# Substitutions in a helical minibinder against a beta-1,4-galactosyltransferase enhancer

A cysteine in the target's C-terminal loop marked one end of the modelled binding site, offering its backbone for hydrogen bonding. From there, the site ran across a hydrophobic surface formed by a helix and several strands to a rim of charged loop residues. The target was a beta-1,4-galactosyltransferase enhancer from the Terrabacteria group, possibly a single domain of that protein.

Target sequence: MVHKRKPRLCFVSSSGGHWEQLQKLLPLAEKYEGFFVTEKTQFETPRAKYFMKQTDLKDKFMVPKMIVNSARALVIWIKERPDFIITTGTMVAYPFYLLAVLFHKKFIFIETFGRANMPTEAGKKMEKHSDLFIVQWESQKKFYTKAIYGGCLY

The starting design was a 68-residue minibinder that met the target mainly through its second helix, with further contacts from the first.

Starting binder sequence: LQELYDREVRRIEAEGDAWNRRAEAEAGSEEELRRVSKQNILMKLEHMFELMVRMFELAEAQAAAGHN

Backbone model:
């Protein structure tokens, strides 16, 4: 008898408040075979399995950092073979978004709680091929075509 | 198989706001609203993951039956 398969979950976010929001999903990572990816910082992040370079859209080294992060995301993808990518933002998730599109895997974007009445650039870039796009403020729905107000992680 | 997934995702999207509007109207405090809102997000995500479990089961059944 074949055992019931569970989807493999990749939880990815930038550091700081994005990571704090992502950690609220820990019960799901524990229930399903989930792993966490975040940006490497000077602070300990004991639940993270993989680390990426910190990214900033205004960084003049953005292109080299994104190349490195894309290579790291590919290695992680090959090792873990995720079925879902779940992110609370930001651009550190973008290589995983592109891989999800390429390999026809599922992508869930949860917009940050930190912007009650503005879109984010990451949200705008990753909405098109998100399977579920959740905003944490009802006022954020107007900036996106398929967002749902899913409540608040805090 | 993909049609089932798409239908259920559309259902989740259609239901997405109704619970939150009622919870905001009924909540006696901001803390209560936050607790219930967090659980709603977790339940929506779990619904998506269980939908994929169902899709795995159907794909296996189709392969065993010789269907595409």
């Amino acid at each position: 008898m074949v055992h019931k398969r569970k989807p493999r979950l990749c939880f990815v976010s930038s550091s700081g408040g994005h990571w704090e929001q992502l950690q609220k999903l820990l019960p799901l990572a524990e229930k399903y075979e989930g792993f966490f990816v975040t940006e490497k910082t000077q602070f300990e992040t004991p639940r993270a399995k993989y680390f990426m370079k910190q990214t900033d859209l205004k960084d003049k080294f953005m292109v080299p950092k994104m190349i490195v992060n894309s290579a790291r995301a590919l290695v992680i993808w090959i090792k873990e073979r995720p079925d879902f990518i779940i992110t609370t933002g930001t651009m550190v998730a973008y290589p995983f978004y592109l891989l999800a599109v390429l390999f026809h895997k599922k992508f869930i974007f949860i917009e940050t709680f930190g912007r009650a009445n503005m879109p984010t650039e990451a949200g705008k870039k990753m909405e098109k091929h998100s399977d579920l796009f959740i905003v944490q403020w009802e006022s954020q729905k107007k900036f996106y075509t398929k967002a749902i107000y899913g409540g608040c992680l805090y | 198989l993909q049609e089932l997934y798409d239908r259920e995702v559309r259902r989740i999207e259609a239901e997405g706001d109704a619970w939150n509007r009622r919870a905001e109207a009924e909540a006696g405090s901001e803390e209560e609203l936050r607790r219930v809102s967090k659980q709603n997000i977790l339940m929506k995500l779990e619904h998506m993951f269980e939908l994929m479990v169902r899709m795995f089961e159907l794909a296996e059944a189709q392969a065993a039956a010789g269907h595409n």

All structures and outcomes described here were computed, and none was measured in an experiment. Each mutant was compared with its parent, the best design at that point.

## Arg34→Val

Binder Arg34, early in helix 2, rested against the target's last residue, Tyr154. Its replacement by valine was predicted to be deleterious. The mutant could not be placed reliably on the target, so any explanation is tentative. A short, beta-branched side chain may fail to reach the tyrosine ring, and it also suits a helix less well than arginine.

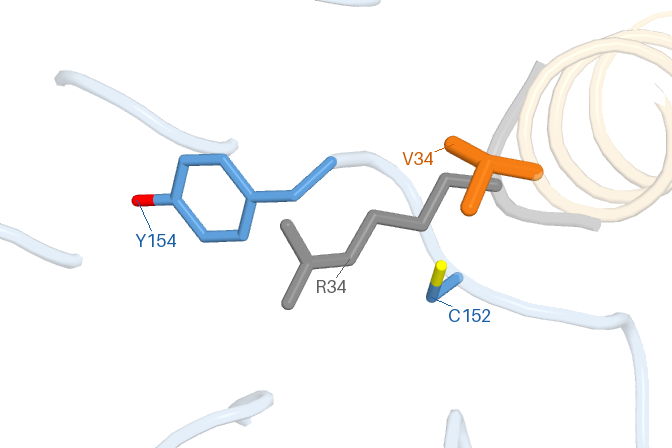
Arg34→Val near target Cys152 and Tyr154, with the old side chain in gray, the new one in orange and target residues in blue. These views use one predicted model apiece and draw its polar contacts as dashes; the discussion ignores those that don't recur across predictions.

## Phe49→Ile

Phe49, on binder helix 2, occupied a hydrophobic pocket lined by target Leu9, Leu28, Tyr32, Phe84 and Ile86. Isoleucine was predicted to be neutral, and the parent was retained. The smaller side chain still touched target Leu28 and Tyr32 and reached Ile108, but left the rest of the pocket. New contacts elsewhere, including a hydrogen bond from binder Ser37 to the backbone of target Cys152, may have offset that loss.

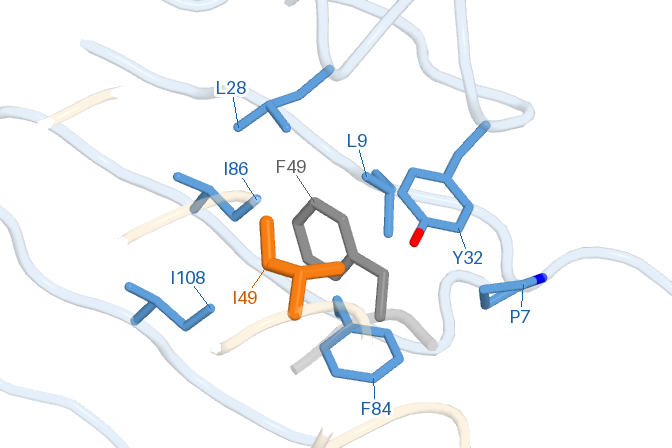
Phe49→Ile among target Leu9, Leu28, Tyr32, Phe84, Ile86 and Ile108.

## Phe49→Trp

The same binder phenylalanine, lying among target Leu28, Tyr32 and Phe84, was next exchanged for tryptophan. The calculation disfavored this mutant and yielded no dependable binding geometry. Although tryptophan is also aromatic, its fused rings were probably too large or the wrong shape for the pocket.

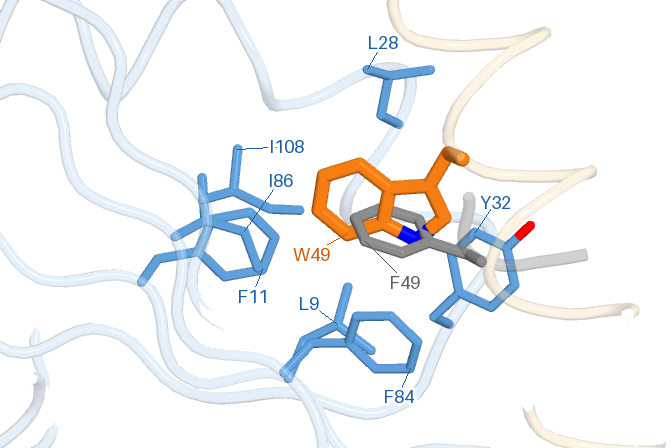
Phe49→Trp with target Leu9, Phe11, Leu28, Tyr32 and Phe84.

## Phe56→His

Farther along helix 2, binder Phe56 lay against Arg5 and Pro7 in the target's N-terminal loop. Substitution with histidine was predicted to be neutral and was not kept. The binder shifted on the target, and the imidazole ring met target Asp83 and Phe84 instead. One set of contacts appeared to have been traded for another of similar value.

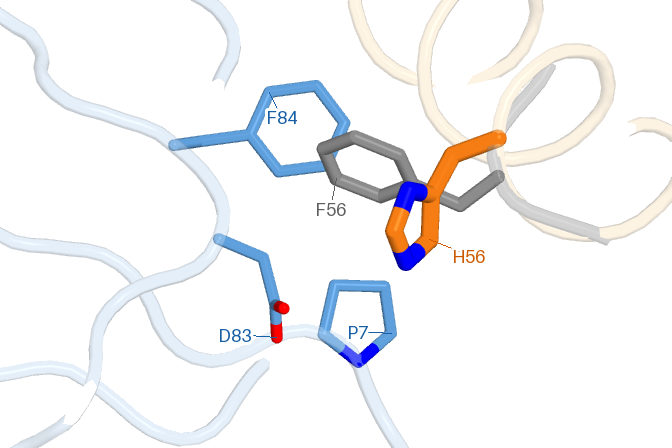
Phe56→His beside target Pro7, Asp83 and Phe84, with the old binder superimposed on the new pose.

## Phe56→Arg

Arginine was then placed at binder position 56, removing the ring that touched target Arg5 and Pro7. This substitution was predicted to be beneficial, and the mutant became the parent. Arg56 formed a salt bridge with target Asp83 and a hydrogen bond to the backbone of target Arg5, while binder Met48 gained contact with target Ile108. A long cationic side chain probably suited this polar rim better than either ring, despite the nearby positive charge of Arg5.

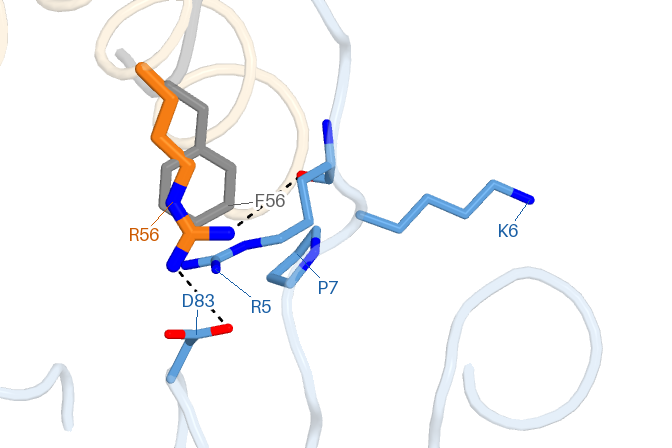
Phe56→Arg with target Arg5, Lys6, Pro7 and Asp83.

## Phe49→Ile in the Arg56 background

In the new parent, binder Phe49 touched target Pro7 as well as Leu9, Leu28, Tyr32, Phe84 and Ile86. This time, isoleucine was disfavored by the calculation. It reached only Leu28, Tyr32 and Phe84 of the target, without the Ile108 contact seen earlier. Incomplete filling of the pocket was the likely cost, and its effect seemed to depend on the rest of the interface.

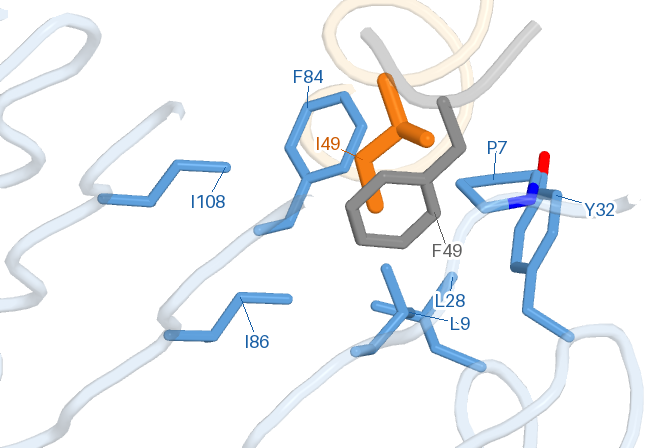
Phe49→Ile with target Pro7, Leu9, Leu28, Tyr32, Phe84 and Ile86.

## Lys38→Trp

Lys38, on binder helix 2, shared a backbone-to-backbone hydrogen bond with target Cys152. Tryptophan here was predicted to be deleterious, and the position of the mutant on the target was uncertain. Such a bond does not itself require lysine, but a bulky indole might hinder the close approach of the two main chains.

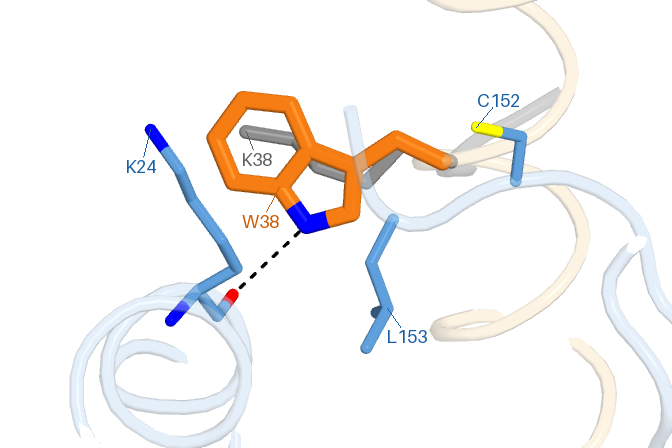
Lys38→Trp near target Lys24, Cys152 and Leu153.

## Asn40→Leu

Binder Asn40, also on helix 2, was hydrogen-bonded to the backbone of target Gly150. The calculation strongly disfavored leucine, giving no trustworthy model of the complex. Leucine is close to asparagine in size, but its side chain cannot form hydrogen bonds. The substitution probably left a polar group of the target's C-terminal loop without a partner.

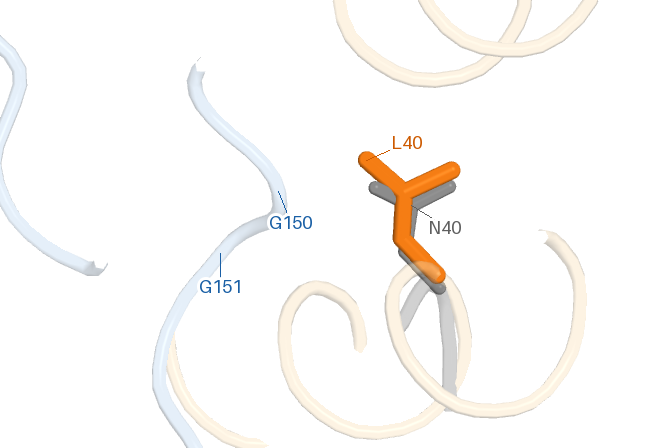
Asn40→Leu beside target Gly150 and Gly151.

## Met52→His

Met52 of binder helix 2 lay among target Pro7, Asp83, Phe84 and Lys106. Histidine was favored by the calculation and was carried forward with Arg56. It touched only target Asp83 and Phe84, and binder Ser37 lost its packing against target Cys152, so the contacts did not explain the gain. One possibility is that a compact polar ring suited this boundary between charged and hydrophobic surface.

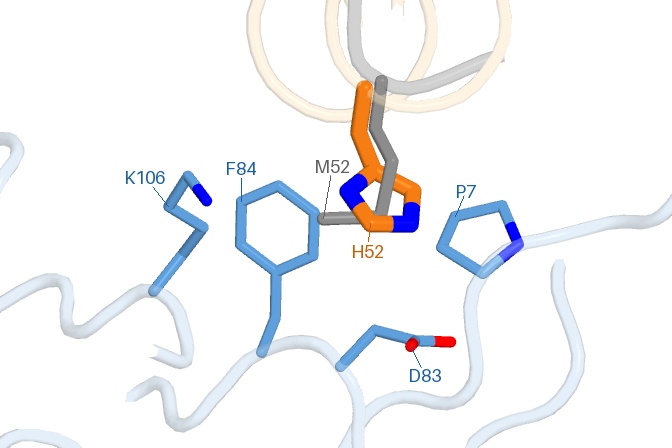
Met52→His among target Pro7, Asp83, Phe84 and Lys106.

## Leu45→Phe

In the middle of helix 2, binder Leu45 nestled against target Leu25, Leu28 and Ile108. Enlarging it to phenylalanine was predicted to be deleterious. The ring kept those partners and added target Ile86, Ile110 and Ile134. However, binder Ser37 lost its hydrogen bond to target Cys152, and binder Glu46 and Met48 no longer lay against target Tyr32 and Ile108, respectively. The extra bulk may have improved local packing at the expense of the fit along the helix.

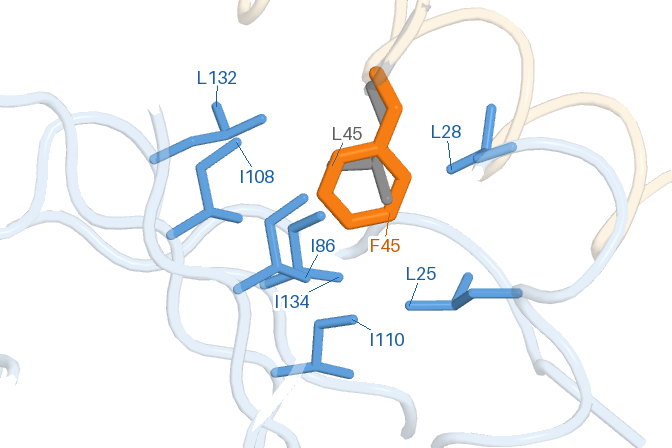
Leu45→Phe with target Leu25, Leu28, Ile86, Ile108, Ile110 and Ile134.

## Phe49→Ala

Alanine removed the ring of binder Phe49 from its place among target Leu9, Leu28, Tyr32, Phe84 and Ile86. The predicted effect was strongly deleterious. Ala49 touched only target Tyr32. In addition, binder Leu42 parted from target Leu28, and binder Glu50 lost its hydrogen bond to Tyr32. Emptying the pocket appeared to loosen the surrounding interface too.

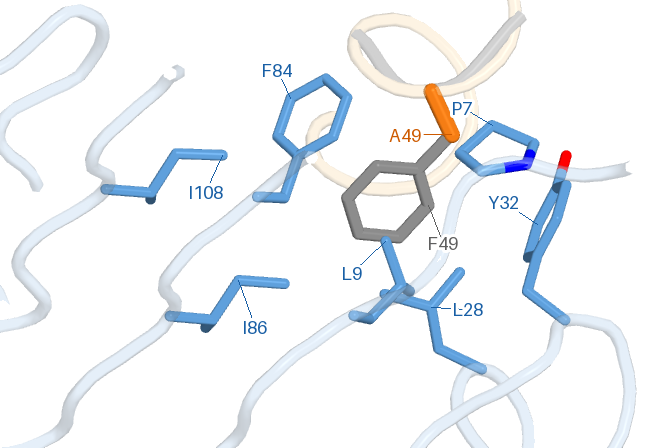
Phe49→Ala among target Leu9, Leu28, Tyr32, Phe84 and Ile86.

## Lys38→Phe

In this parent, binder Lys38 touched target Lys24 and Leu153 in addition to forming its backbone hydrogen bond with Cys152. Phenylalanine was disfavored by the calculation. It preserved all of those contacts, but the adjacent binder Ser37 lost its hydrogen bond to the Cys152 backbone. Together with the tryptophan mutant, this suggested that aromatic bulk here disturbed the seating of the helix against the target loop.

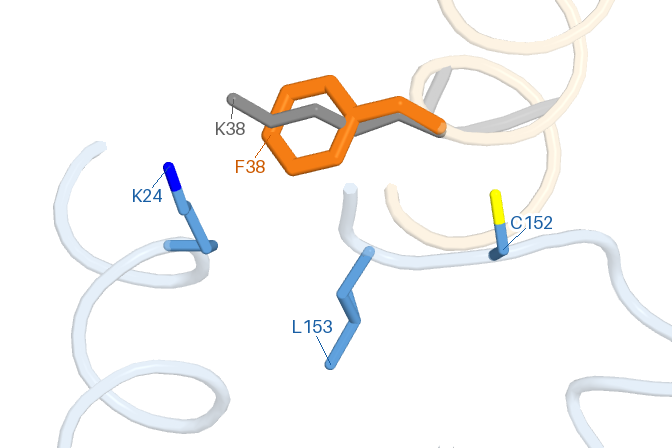
Lys38→Phe beside target Lys24, Cys152 and Leu153.

## Glu13→Phe

On helix 1, binder Glu13 leaned against target Leu132 and Ile148. The change to phenylalanine was predicted to be neutral, leaving the parent in place. The ring met the same hydrophobic residues, while binder Tyr5 lost its hydrogen bond to target Asp131 and binder Lys44 lost contact with Ile148. Any benefit from the better chemical match may have been cancelled by such losses.

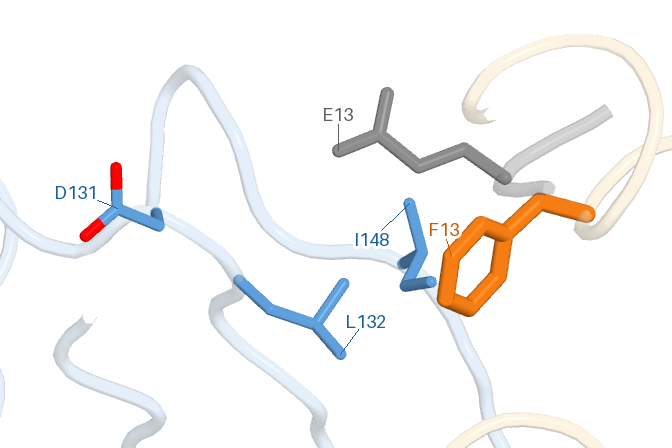
Glu13→Phe with target Asp131, Leu132 and Ile148.

## Phe49→Asn

Asparagine was substituted for binder Phe49, whose ring spanned the pocket from target Tyr32 to Leu9 and Ile86. This mutant was heavily disfavored by the calculation, and no reliable bound arrangement emerged. A small amide would be expected to leave much of the pocket empty and to find few hydrogen-bonding partners in return for the water it shed.

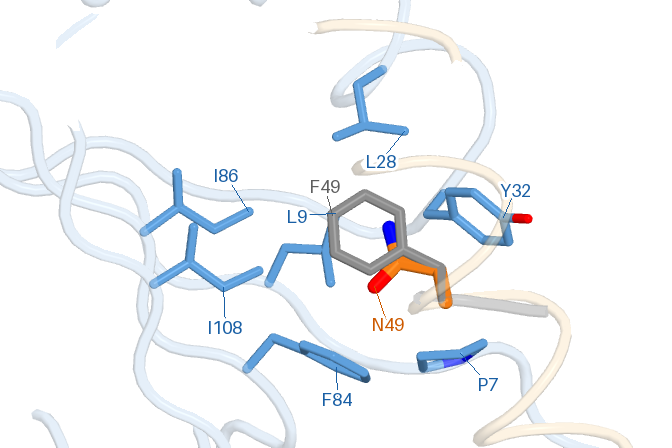
Phe49→Asn with target Leu9, Leu28, Tyr32, Phe84 and Ile86.

## Glu50→Ser

Glu50, on binder helix 2, lay against target Tyr32 and was hydrogen-bonded to it. Serine was predicted to be neutral and was not adopted. It made no consistent contact with the target, but binder Glu46 formed its own hydrogen bond to Tyr32 and gained contact with target Leu28. This neighbor, one helical turn away, probably compensated.

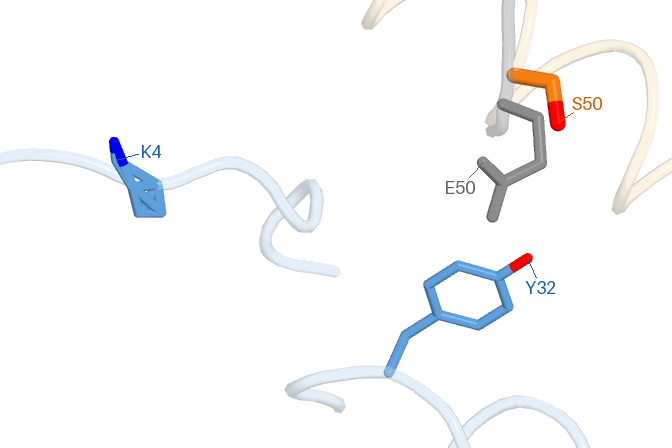
Glu50→Ser near target Lys4 and Tyr32.

## Glu57→Asp

Binder Glu57, toward the end of helix 2, only grazed target Lys4. Shortening it to aspartate was neutral in the prediction, so the parent was unchanged. Asp57 formed a salt bridge with Lys4, and binder Glu46 gained a hydrogen bond to target Tyr32. Ion pairs at the edge of an interface compete with water, which may explain why this one added little.

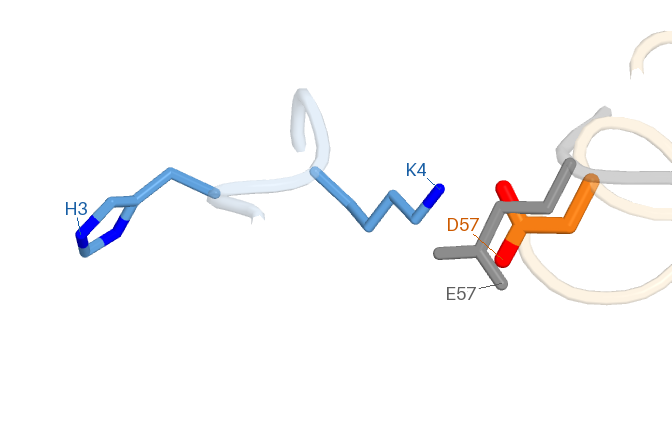
Glu57→Asp beside target His3 and Lys4.

## Phe49→Gln

Glutamine was next introduced at binder position 49, in place of the ring that contacted target Leu28, Phe84 and their pocket neighbors. It was predicted to be strongly deleterious, and the complex could not be modelled with confidence. Its greater length than asparagine brought no rescue, consistent with a pocket that required nonpolar surface as well as reach.

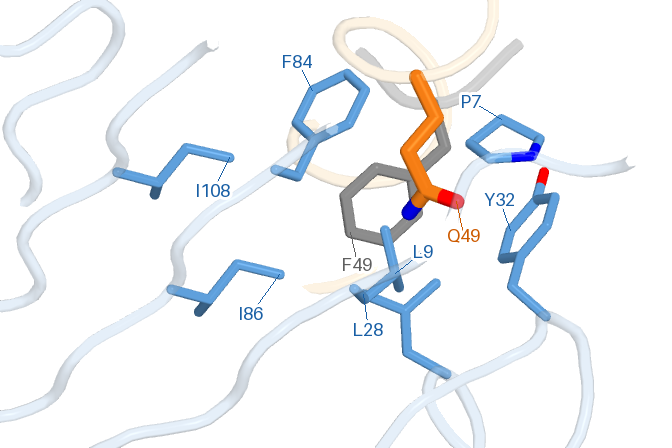
Phe49→Gln among target Leu9, Leu28, Tyr32, Phe84 and Ile86.

## Asn20→Arg

Asn20, on binder helix 1, sat against target Tyr149. The calculation favored arginine, which joined His52 and Arg56 in the parent. Arg20 kept the tyrosine contact and formed a salt bridge with target Glu138. Binder Lys44 also gained a hydrogen bond to the Tyr149 backbone, and binder Glu46 replaced Glu50 as the hydrogen-bonding partner of target Tyr32. The reach and charge of arginine plausibly helped, although these other adjustments may have contributed.

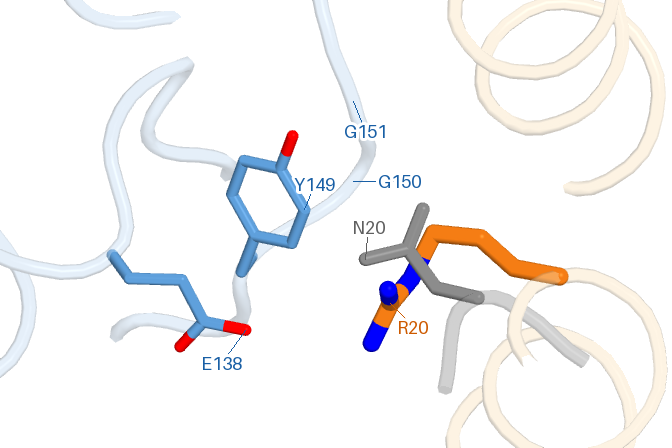
Asn20→Arg with target Glu138, Tyr149, Gly150 and Gly151.

## Lys44→Leu

Lys44, on binder helix 2, touched target Ile148 and donated a hydrogen bond to the backbone of target Tyr149. Leucine was predicted to be beneficial and was retained. It kept the Ile148 contact, although both that hydrogen bond and the salt bridge between binder Arg20 and target Glu138 disappeared. The contacts alone therefore did not account for the result. Leucine may have covered the isoleucine without the cost of partly burying a charge.

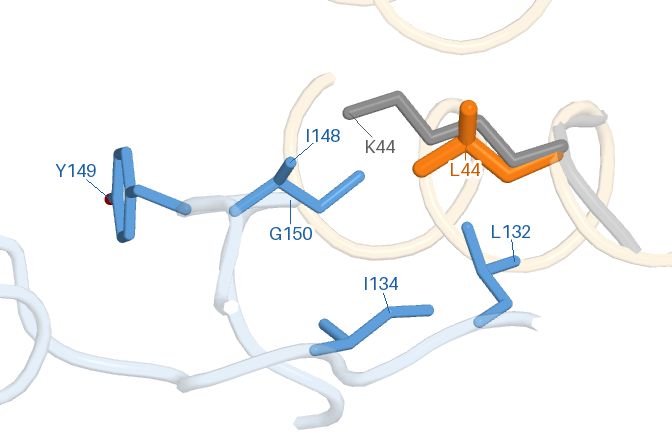
Lys44→Leu near target Leu132, Ile134, Ile148 and Tyr149.

## The design combining Asn20→Arg, Lys44→Leu, Met52→His and Phe56→Arg

The best design overall carried these four substitutions. It was strongly favored by the calculation over the starting design, and its interface was predicted with confidence.

Final binder sequence: LQELYDREVRRIEAEGDAWRRRAEAEAGSEEELRRVSKQNILMLLEHMFELHVRMRELAEAQAAAGHN

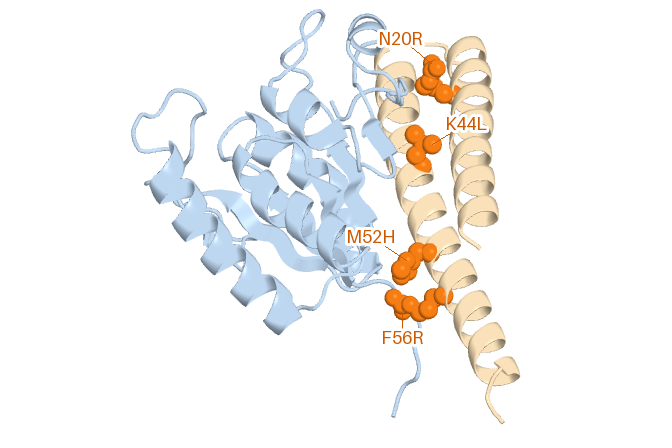
The whole final complex, with the target in pale blue, the binder in pale orange and the side chains that differ from the start as orange spheres.

## What the predictions favored against this target

The predictions favored a helix that laid a hydrophobic face, made of binder Ile41, Leu42, Leu45, Met48 and Phe49, across the middle of the site. Phenylalanine was the best-supported occupant of the pocket around target Leu28, Tyr32 and Phe84. Isoleucine was neutral at best, tryptophan was deleterious, and alanine and the amides were strongly so. Leucine was preferred to phenylalanine at binder position 45, and to lysine at position 44 beside target Ile148.

Along the target's C-terminal loop, the favored designs made hydrogen bonds to the target backbone through binder Ser37, Asn40 and the main chain of Lys38. Asparagine was strongly preferred to leucine at position 40, and arginine to valine at position 34. At the margins, the calculation favored binder His52 and Arg56 near target Asp83, and binder Arg20 against target Tyr149. Binder positions 13, 50 and 57 each tolerated the one substitution tested.

The changes to avoid, according to these predictions, were shrinking, enlarging or adding polarity to binder residue 49, removing the hydrogen-bonding side chain at position 40, and adding aromatic bulk at position 38 or 45. Additional contacts did not by themselves make a better design, and matching the size and polarity of each side chain to its surroundings appeared to matter more.